Scientist: The target is a DUF1488 domain-containing protein from Shewanella, with this sequence: MNQSIIFTDIVEWDEALKQVYLIVQVQGVNVSCFIKPAIIEKLTSTTIKNGTEALVAFEQVRFDIEDLAEALIESESFDEHGHIYIE

The starting minibinder is: MSERELRALIARHLRELKEKRLPQMLKEARKAGLTLQELIAEIAAAYWEVAQEIYRELEALPPEERDEHAFQQVHQVLREDYKRVKAKVKALQ

The predicted pose of the binder on its target:
Amino acid sequence: MNQSIIFTDIVEWDEALKQVYLIVQVQGVNVSCFIKPAIIEKLTSTTIKNGTEALVAFEQVRFDIEDLAEALIESESFDEHGHIYIE
Amino acid sequence: MSERELRALIARHLRELKEKRLPQMLKEARKAGLTLQELIAEIAAAYWEVAQEIYRELEALPPEERDEHAFQQVHQVLREDYKRVKAKVKALQ
């Protein structure tokens, strides 16, 4: 692949928005990737009750979520703020 | 750690995962009647666990031996190998 996509270890739970975010470096620029618990629940076949559970479950299926994020980046599916949403 | 040493470390972990853990996981999944999605999630978790094991080994190195690019290389190699295995597993259904 010619496009530089680097998934960082910067992952946090956003309590206000009830979602996980992951910082992805695209062509040297940091891009926020926001992940709703519902997609993580589908991938893990579990129920997520809080941010701690969300982060644990995210780690279990991180590579699948990164696959989804990579596809969105390659299709230039950024929102008006340059963010990526996986839901 | 040298590039060669890093590749050998990664290969050793991948060999154990693919020759020992994956066959057992597939056998158990069939017995338990796991859906394809459930099996893939378990395989994904196993790959991430291996990545974390390797990260811990790299973090244990003295600061002068650490190579920040090594972490990215481990991440990428494991992720790429997982993608190939996921595709093969989907093809077996």

All structures and effects on binding here are computed predictions, not measurements.

In the first trial, would one expect the binder with A45->R + Y47->V to bind less well than the start?

Colleague: Yes, far weaker binding is predicted. On the binder's second helix, A45 lay against target Q60, sharing a backbone hydrogen bond, and Y47 rested on target F63. No reliable bound arrangement emerges afterward. Crowding at 45 or losing the ring at 47 could be responsible.

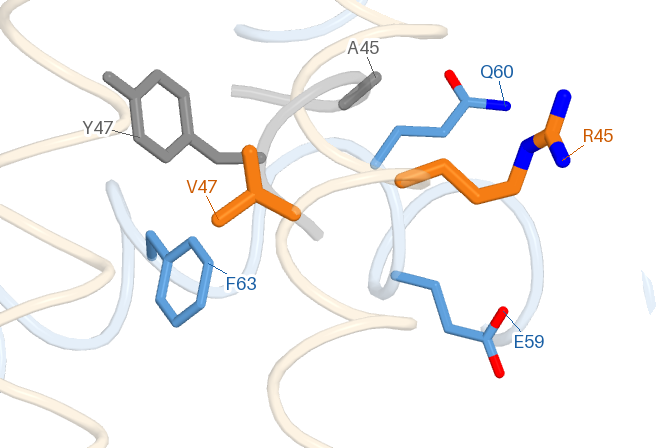
A45->R + Y47->V near target E59, Q60 and F63, with old side chains gray, new ones orange and target residues blue. Here and below, any dashes link polar atoms that lie close in one sampled model; the description keeps to bonds found in a majority of the models.

Scientist: Tighter or looser predicted binding after W48->F + Q72->N?

Colleague: Looser. W48, on the second helix, covered target E59, R62 and F63, whereas the smaller phenylalanine meets only E59 and Q60. On the third helix, the shortened N72 hardly reaches target I6. Binder A45 also loses target Q60, so several losses may contribute.

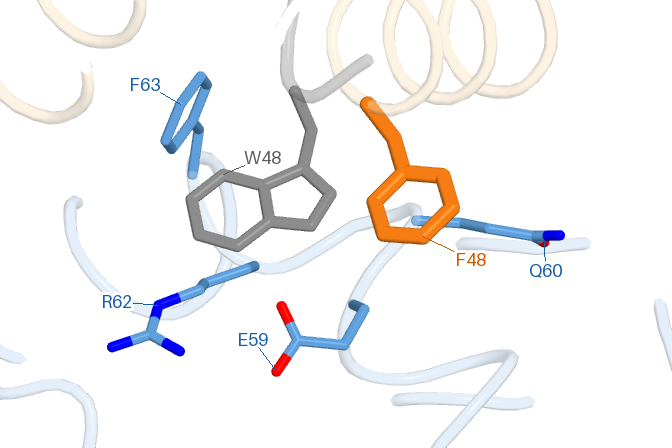
W48->F with target E59, Q60, R62 and F63.

Scientist: If you tried Q37->E + W48->E, what would you anticipate for binding?

Colleague: A predicted decline. On the second helix, E37 gives up glutamine's hydrogen bond to the target K42 backbone. E48 still meets target R62 and F63, bonding to the latter's backbone, but leaves E59. Despite gains on the third helix, a carboxylate is probably a poor substitute for tryptophan's broad ring.

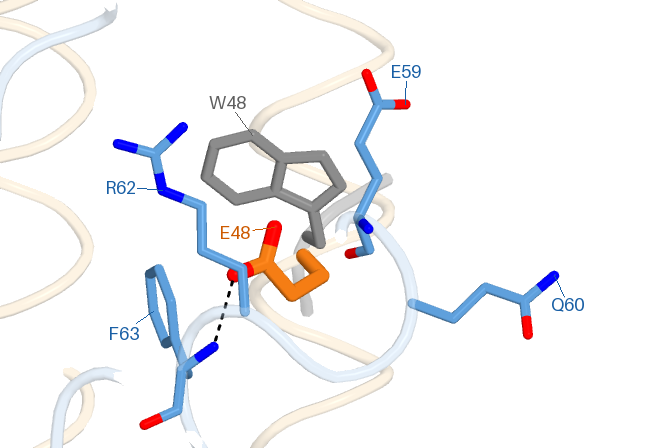
W48->E with target E59, Q60, R62 and F63.

Scientist: Is A45->E + A60->K a predicted improvement or a regression?

Colleague: A regression. E45 keeps alanine's contacts with target Q60, and binder position 60, on the second helix, has no lasting target contact either way. The contacts don't explain the drop.

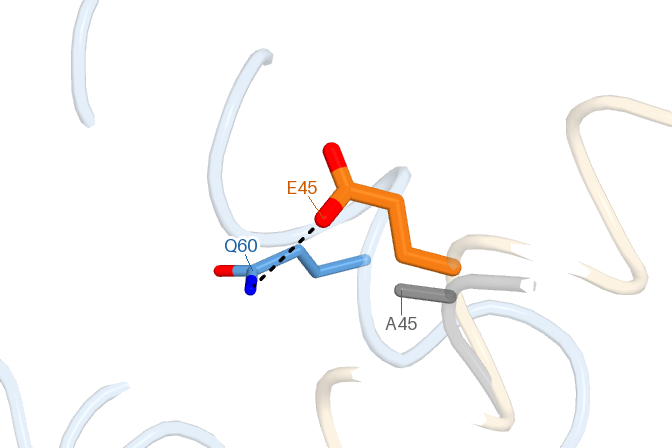
A45->E with target Q60.

Scientist: Would one expect A44->Y to bind less well than the start?

Colleague: Yes, weaker binding is expected. This second-helix alanine only grazed target Q60 and D64. Tyrosine contacts target E59, Q60, V61 and F63 and hydrogen-bonds to the backbone there, but binder Q37 and A45 lose their own hydrogen bonds. The bulky ring seems to gain contacts by displacing its neighbors.

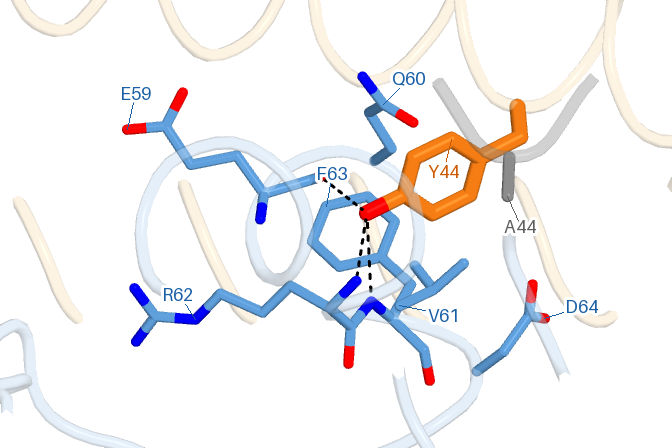
A44->Y with target residues E59 through D64.

Scientist: Tighter or looser in the prediction after A45->R + W48->L?

Colleague: Looser. The binder shifts: R45 leaves target Q60 and merely skims L43, V61 and D64, while L48 trades target E59 for V61. Binder L78 also comes off target F63. Either edit could have unsettled the fit.

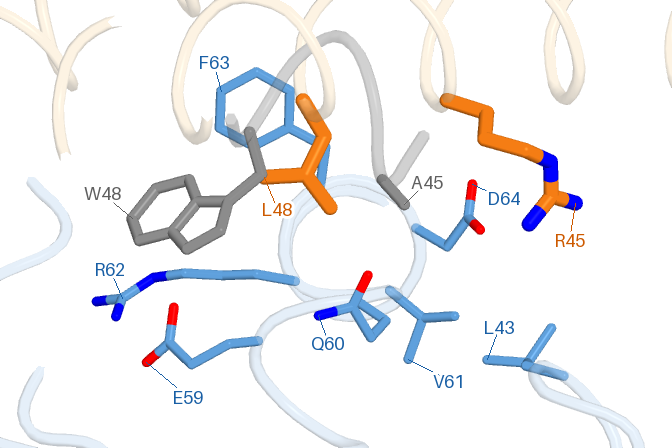
A45->R + W48->L with target L43 and E59 through D64.

Scientist: What would you anticipate from R79->Y?

Colleague: A steep predicted decline. From the third helix, R79 lay against target F7 and F63 and formed salt bridges with E66, D67 and E70. With tyrosine, no dependable complex is modelled. A neutral ring presumably cannot satisfy that acidic cluster.

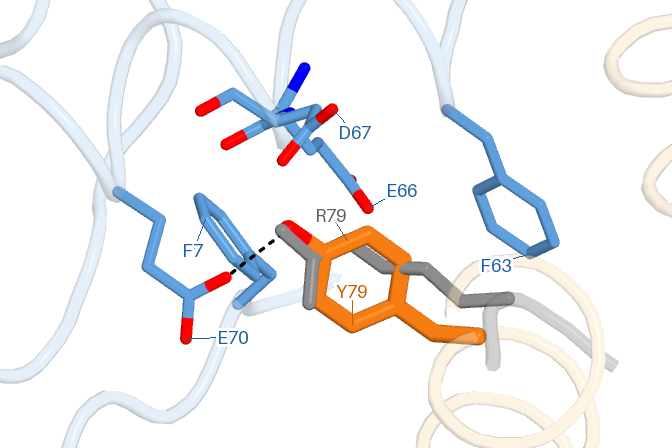
R79->Y with target F7, F63, E66, D67 and E70.

Scientist: Improvement or regression in modelled binding with A51->V + D81->E?

Colleague: An improvement, making this the current lead. On the second helix, A51 had no stable contact, but valine reaches target F63. Position 81, on the third helix, stays off the target. Extra hydrophobic cover for F63 is a plausible cause, though the edits aren't tested separately.

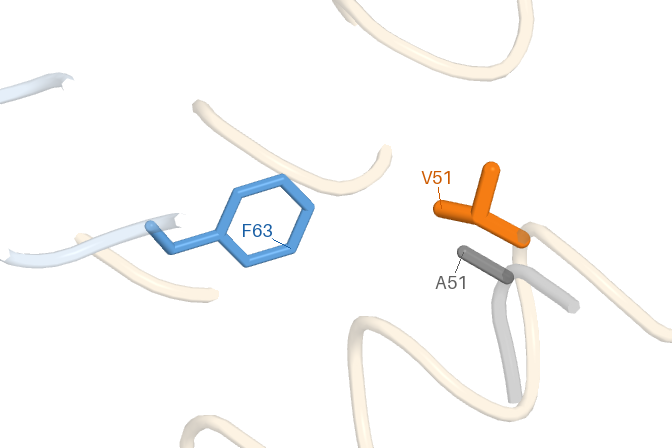
A51->V with target F63.

Scientist: Would one expect A41->L to bind less well than the current lead?

Colleague: No, comparable binding is expected, so the lead stands. This second-helix alanine brushed target L43, Q60 and V61. Leucine settles against T44 and Q60, but binder A45 loses its backbone bond to Q60. The gain and loss may cancel.

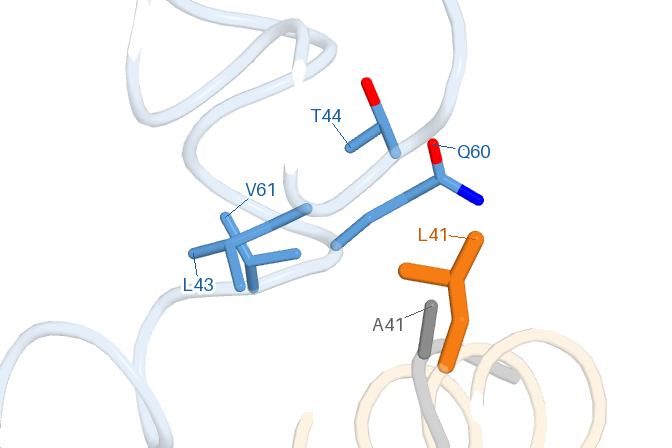
A41->L with target L43, T44, Q60 and V61.

Scientist: Tighter or looser predicted binding after A45->G?

Colleague: Tighter, and the edit joins the current lead. Glycine gives up alanine's packing on target Q60 but retains the backbone hydrogen bond, while binder K86 loses its salt bridge to target D67. The contacts show no obvious gain; perhaps removing the methyl lets the helix sit closer.

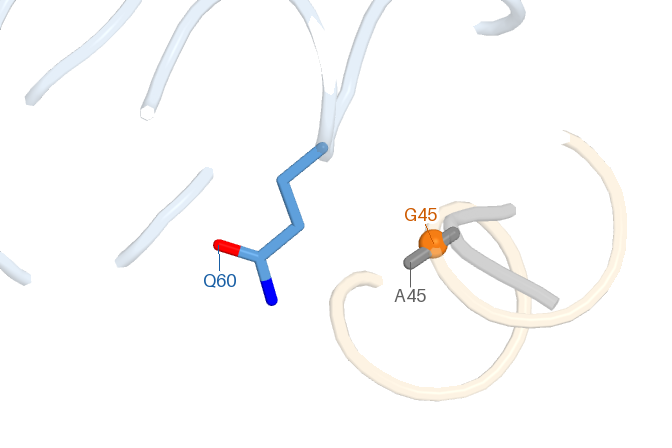
A45->G with target Q60.

Scientist: If you tried A41->G + Y47->K, what would you anticipate?

Colleague: A large predicted decline. The backbone of A41 was hydrogen-bonded to target Q60, and Y47 lay on target F63. The variant has no convincing placement. Another glycine might destabilize the helix, or lysine might cover F63 poorly.

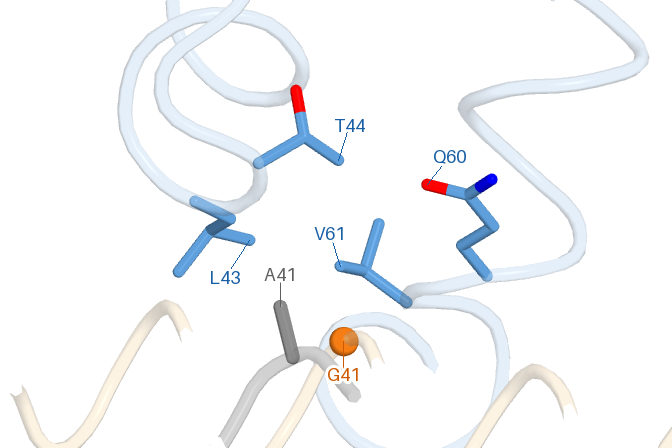
A41->G with target L43, T44, Q60 and V61.

Scientist: Is W48->Y + H75->I a predicted improvement or a regression?

Colleague: A major regression. W48 spanned target E59, R62 and F63, and H75, on the third helix, hydrogen-bonded to target E66. No trustworthy complex is modelled afterward. Tyrosine offers a smaller ring and isoleucine's side chain cannot hydrogen-bond, so both are suspects.

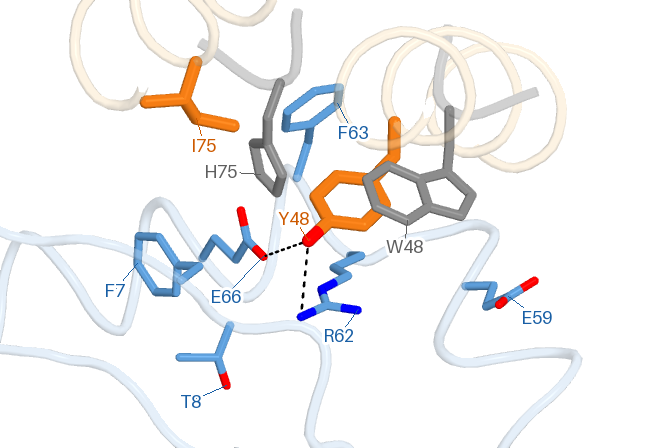
W48->Y + H75->I with target F7, T8, E59, R62, F63 and E66.

Scientist: Would one expect L78->R + R79->K to bind less well than the current lead?

Colleague: Yes, much weaker binding is expected. On the third helix, L78 touched target F63 while R79 engaged target E66, D67 and E70. The variant finds no settled position. It puts a charge where leucine covered a ring and shortens the neighboring basic side chain, either of which could hurt.

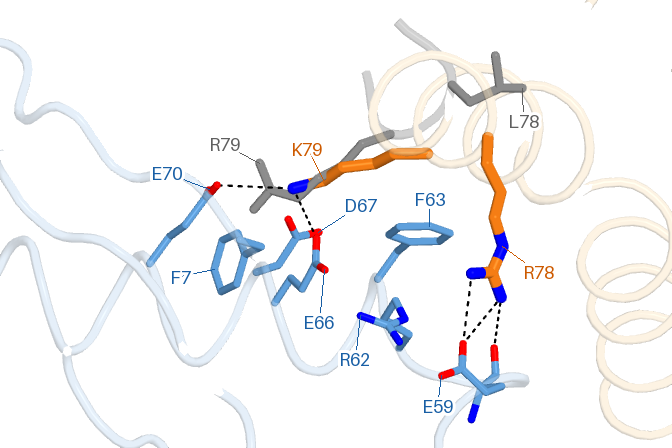
L78->R + R79->K with target F7, E59, R62, F63, E66, D67 and E70.

Scientist: Tighter or looser in the prediction after Q37->R + Y82->F?

Colleague: Neither, really, so the lead is unchanged. R37 keeps glutamine's contact with target L43 and bonds to the K42 backbone, but brings positive charge near that lysine. On the third helix, F82 loses tyrosine's hydrogen bond to target D64 yet still rests on F63 and D64. The hydroxyl looks dispensable in this pairing.

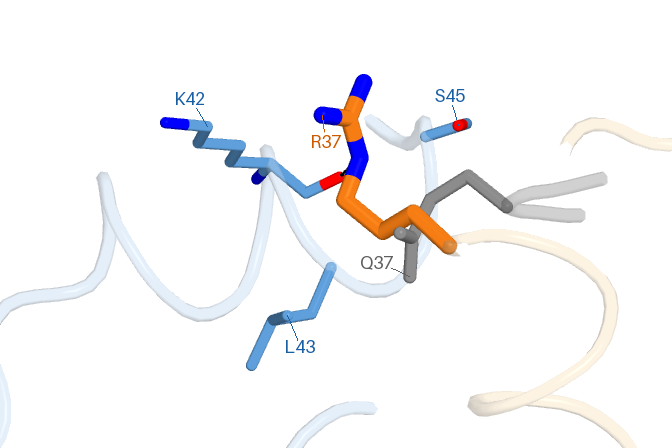
Q37->R with target K42, L43 and S45.

Scientist: What would you anticipate from R79->L + K86->N?

Colleague: A sharp predicted decline. L79 touches target F7, F63 and E66 but forms none of arginine's salt bridges. Farther along the third helix, N86 gives up lysine's salt bridge with target D64. Removing positive charge opposite this acidic surface is the likely cost.

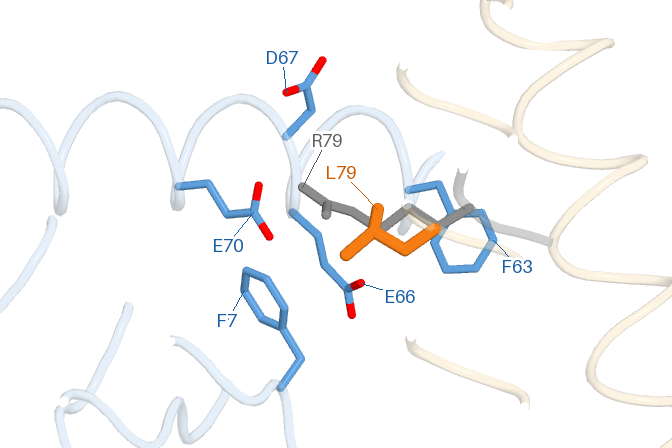
R79->L with target F7, F63, E66, D67 and E70.

Scientist: Improvement or regression in modelled binding with M25->I + R84->E?

Colleague: An improvement, and both edits enter the current lead. Neither position 25, on the first helix, nor 84, on the third, holds a contact with the target before or after. Any effect is presumably indirect, perhaps through the binder's own fold.

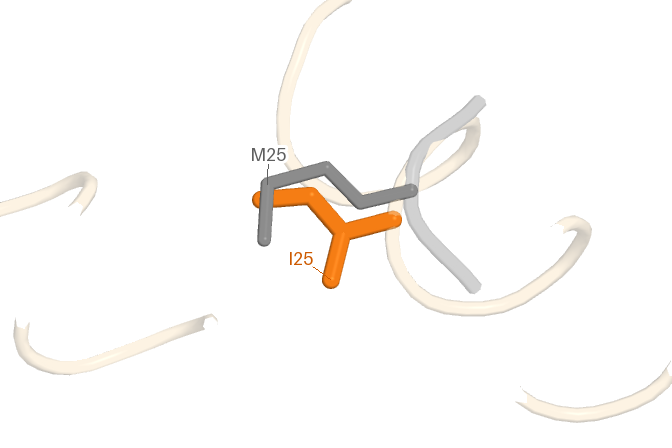
M25->I, with no target residue close enough to draw.

Scientist: Would one expect R79->K alone to bind less well than the current lead?

Colleague: Yes, far weaker binding is predicted. Lysine keeps target F63 and the salt bridges to D67 and E70, but loses all of arginine's contacts with E66. Binder Q37 also lets go of target L43. Charge alone seems insufficient: arginine's longer reach and flat guanidinium group can engage more partners at once.

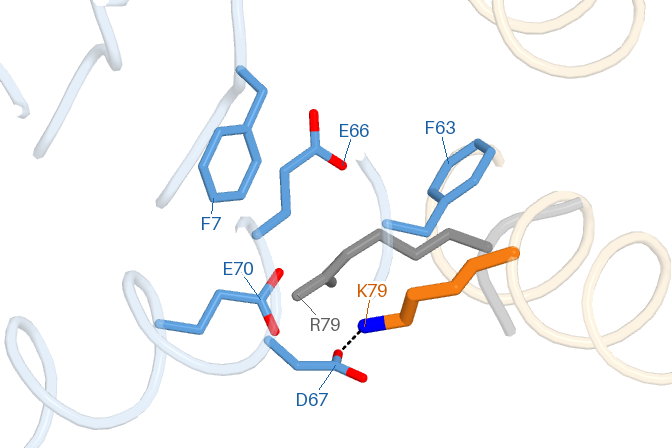
R79->K with target F7, F63, E66, D67 and E70.

Scientist: Tighter or looser predicted binding after Q37->R + Y82->H?

Colleague: Neither, so the lead stays. R37 lies against target K42 and L43, again near a like charge, without glutamine's bond to the L43 backbone. H82 keeps target F63 but loses D64. New contacts from binder H75 to target F7 and F63 may compensate.

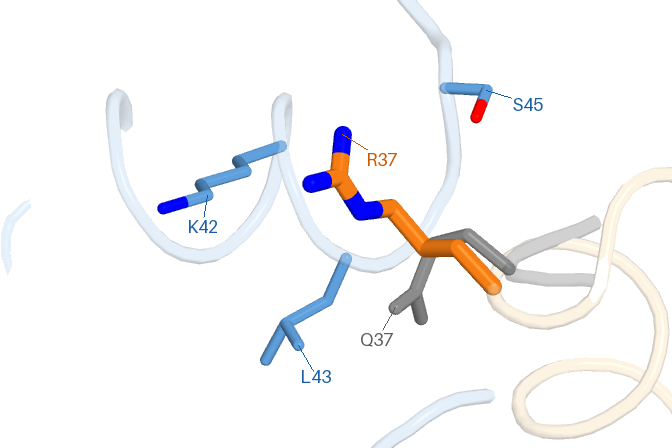
Q37->R with target K42, L43 and S45.

Scientist: If you tried E42->D + R79->Y, what would you anticipate?

Colleague: A large predicted decline. Binder position 42, on the second helix, only brushes target Q60 either way. Y79 makes broad contact and hydrogen-bonds to target E70 and the E66 backbone, but arginine's salt bridges are gone, and binder E80 now sits near the like-charged E70. Since R79->Y also fared badly alone, it is the likelier cause.

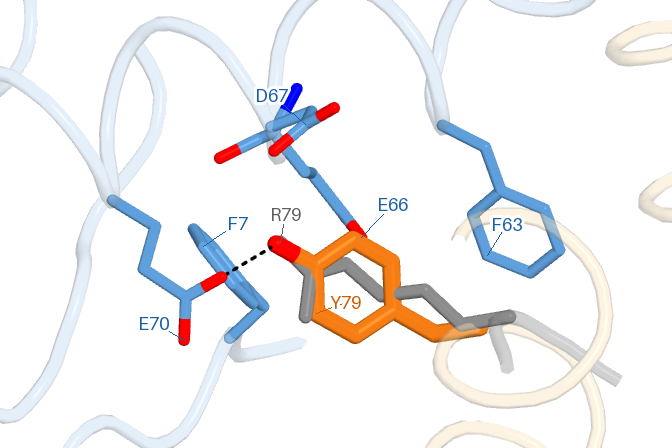
R79->Y with target F7, F63, E66, D67 and E70.

Scientist: Which design comes out best overall?

Colleague: The one carrying M25->I + A45->G + A51->V + D81->E + R84->E. It has a confidently modelled interface and is predicted to bind far better than the start. Its sequence is: MSERELRALIARHLRELKEKRLPQILKEARKAGLTLQELIAEIAGAYWEVVQEIYRELEALPPEERDEHAFQQVHQVLREEYKEVKAKVKALQ

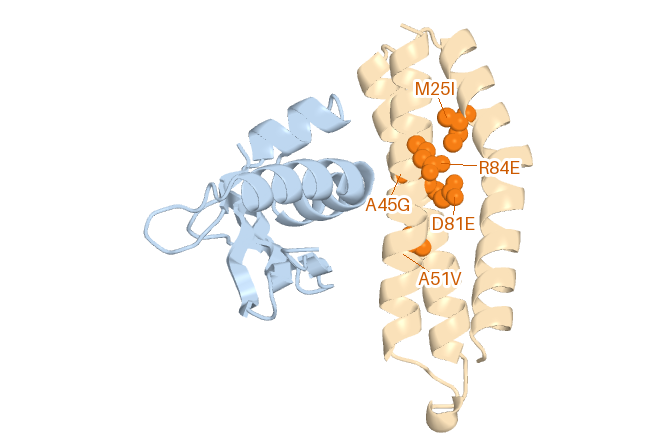
The final complex, with the target pale blue, the binder pale orange and side chains that differ from the start as orange spheres.

Scientist: So what does this target want from a binder?

Colleague: The predictions favor aromatic and hydrophobic side chains around target F63, supplied by binder Y47, W48, V51, L78 and Y82. Every variant replacing Y47, W48 or L78 fared worse, though always alongside another edit. Position 82 accepted other rings when paired with R37.

They also favor positive charge facing target D64, E66, D67 and E70. Arginine at binder position 79 is the clearest requirement, with K83 and K86 adding salt bridges and H75 hydrogen-bonding to target E66.

Near target Q60, they favor small residues: glycine at binder position 45 and alanine over tyrosine at 44, although 41 tolerates leucine. Avoid crowding 44 and 45, stripping cover from target F63 or replacing R79, even with lysine.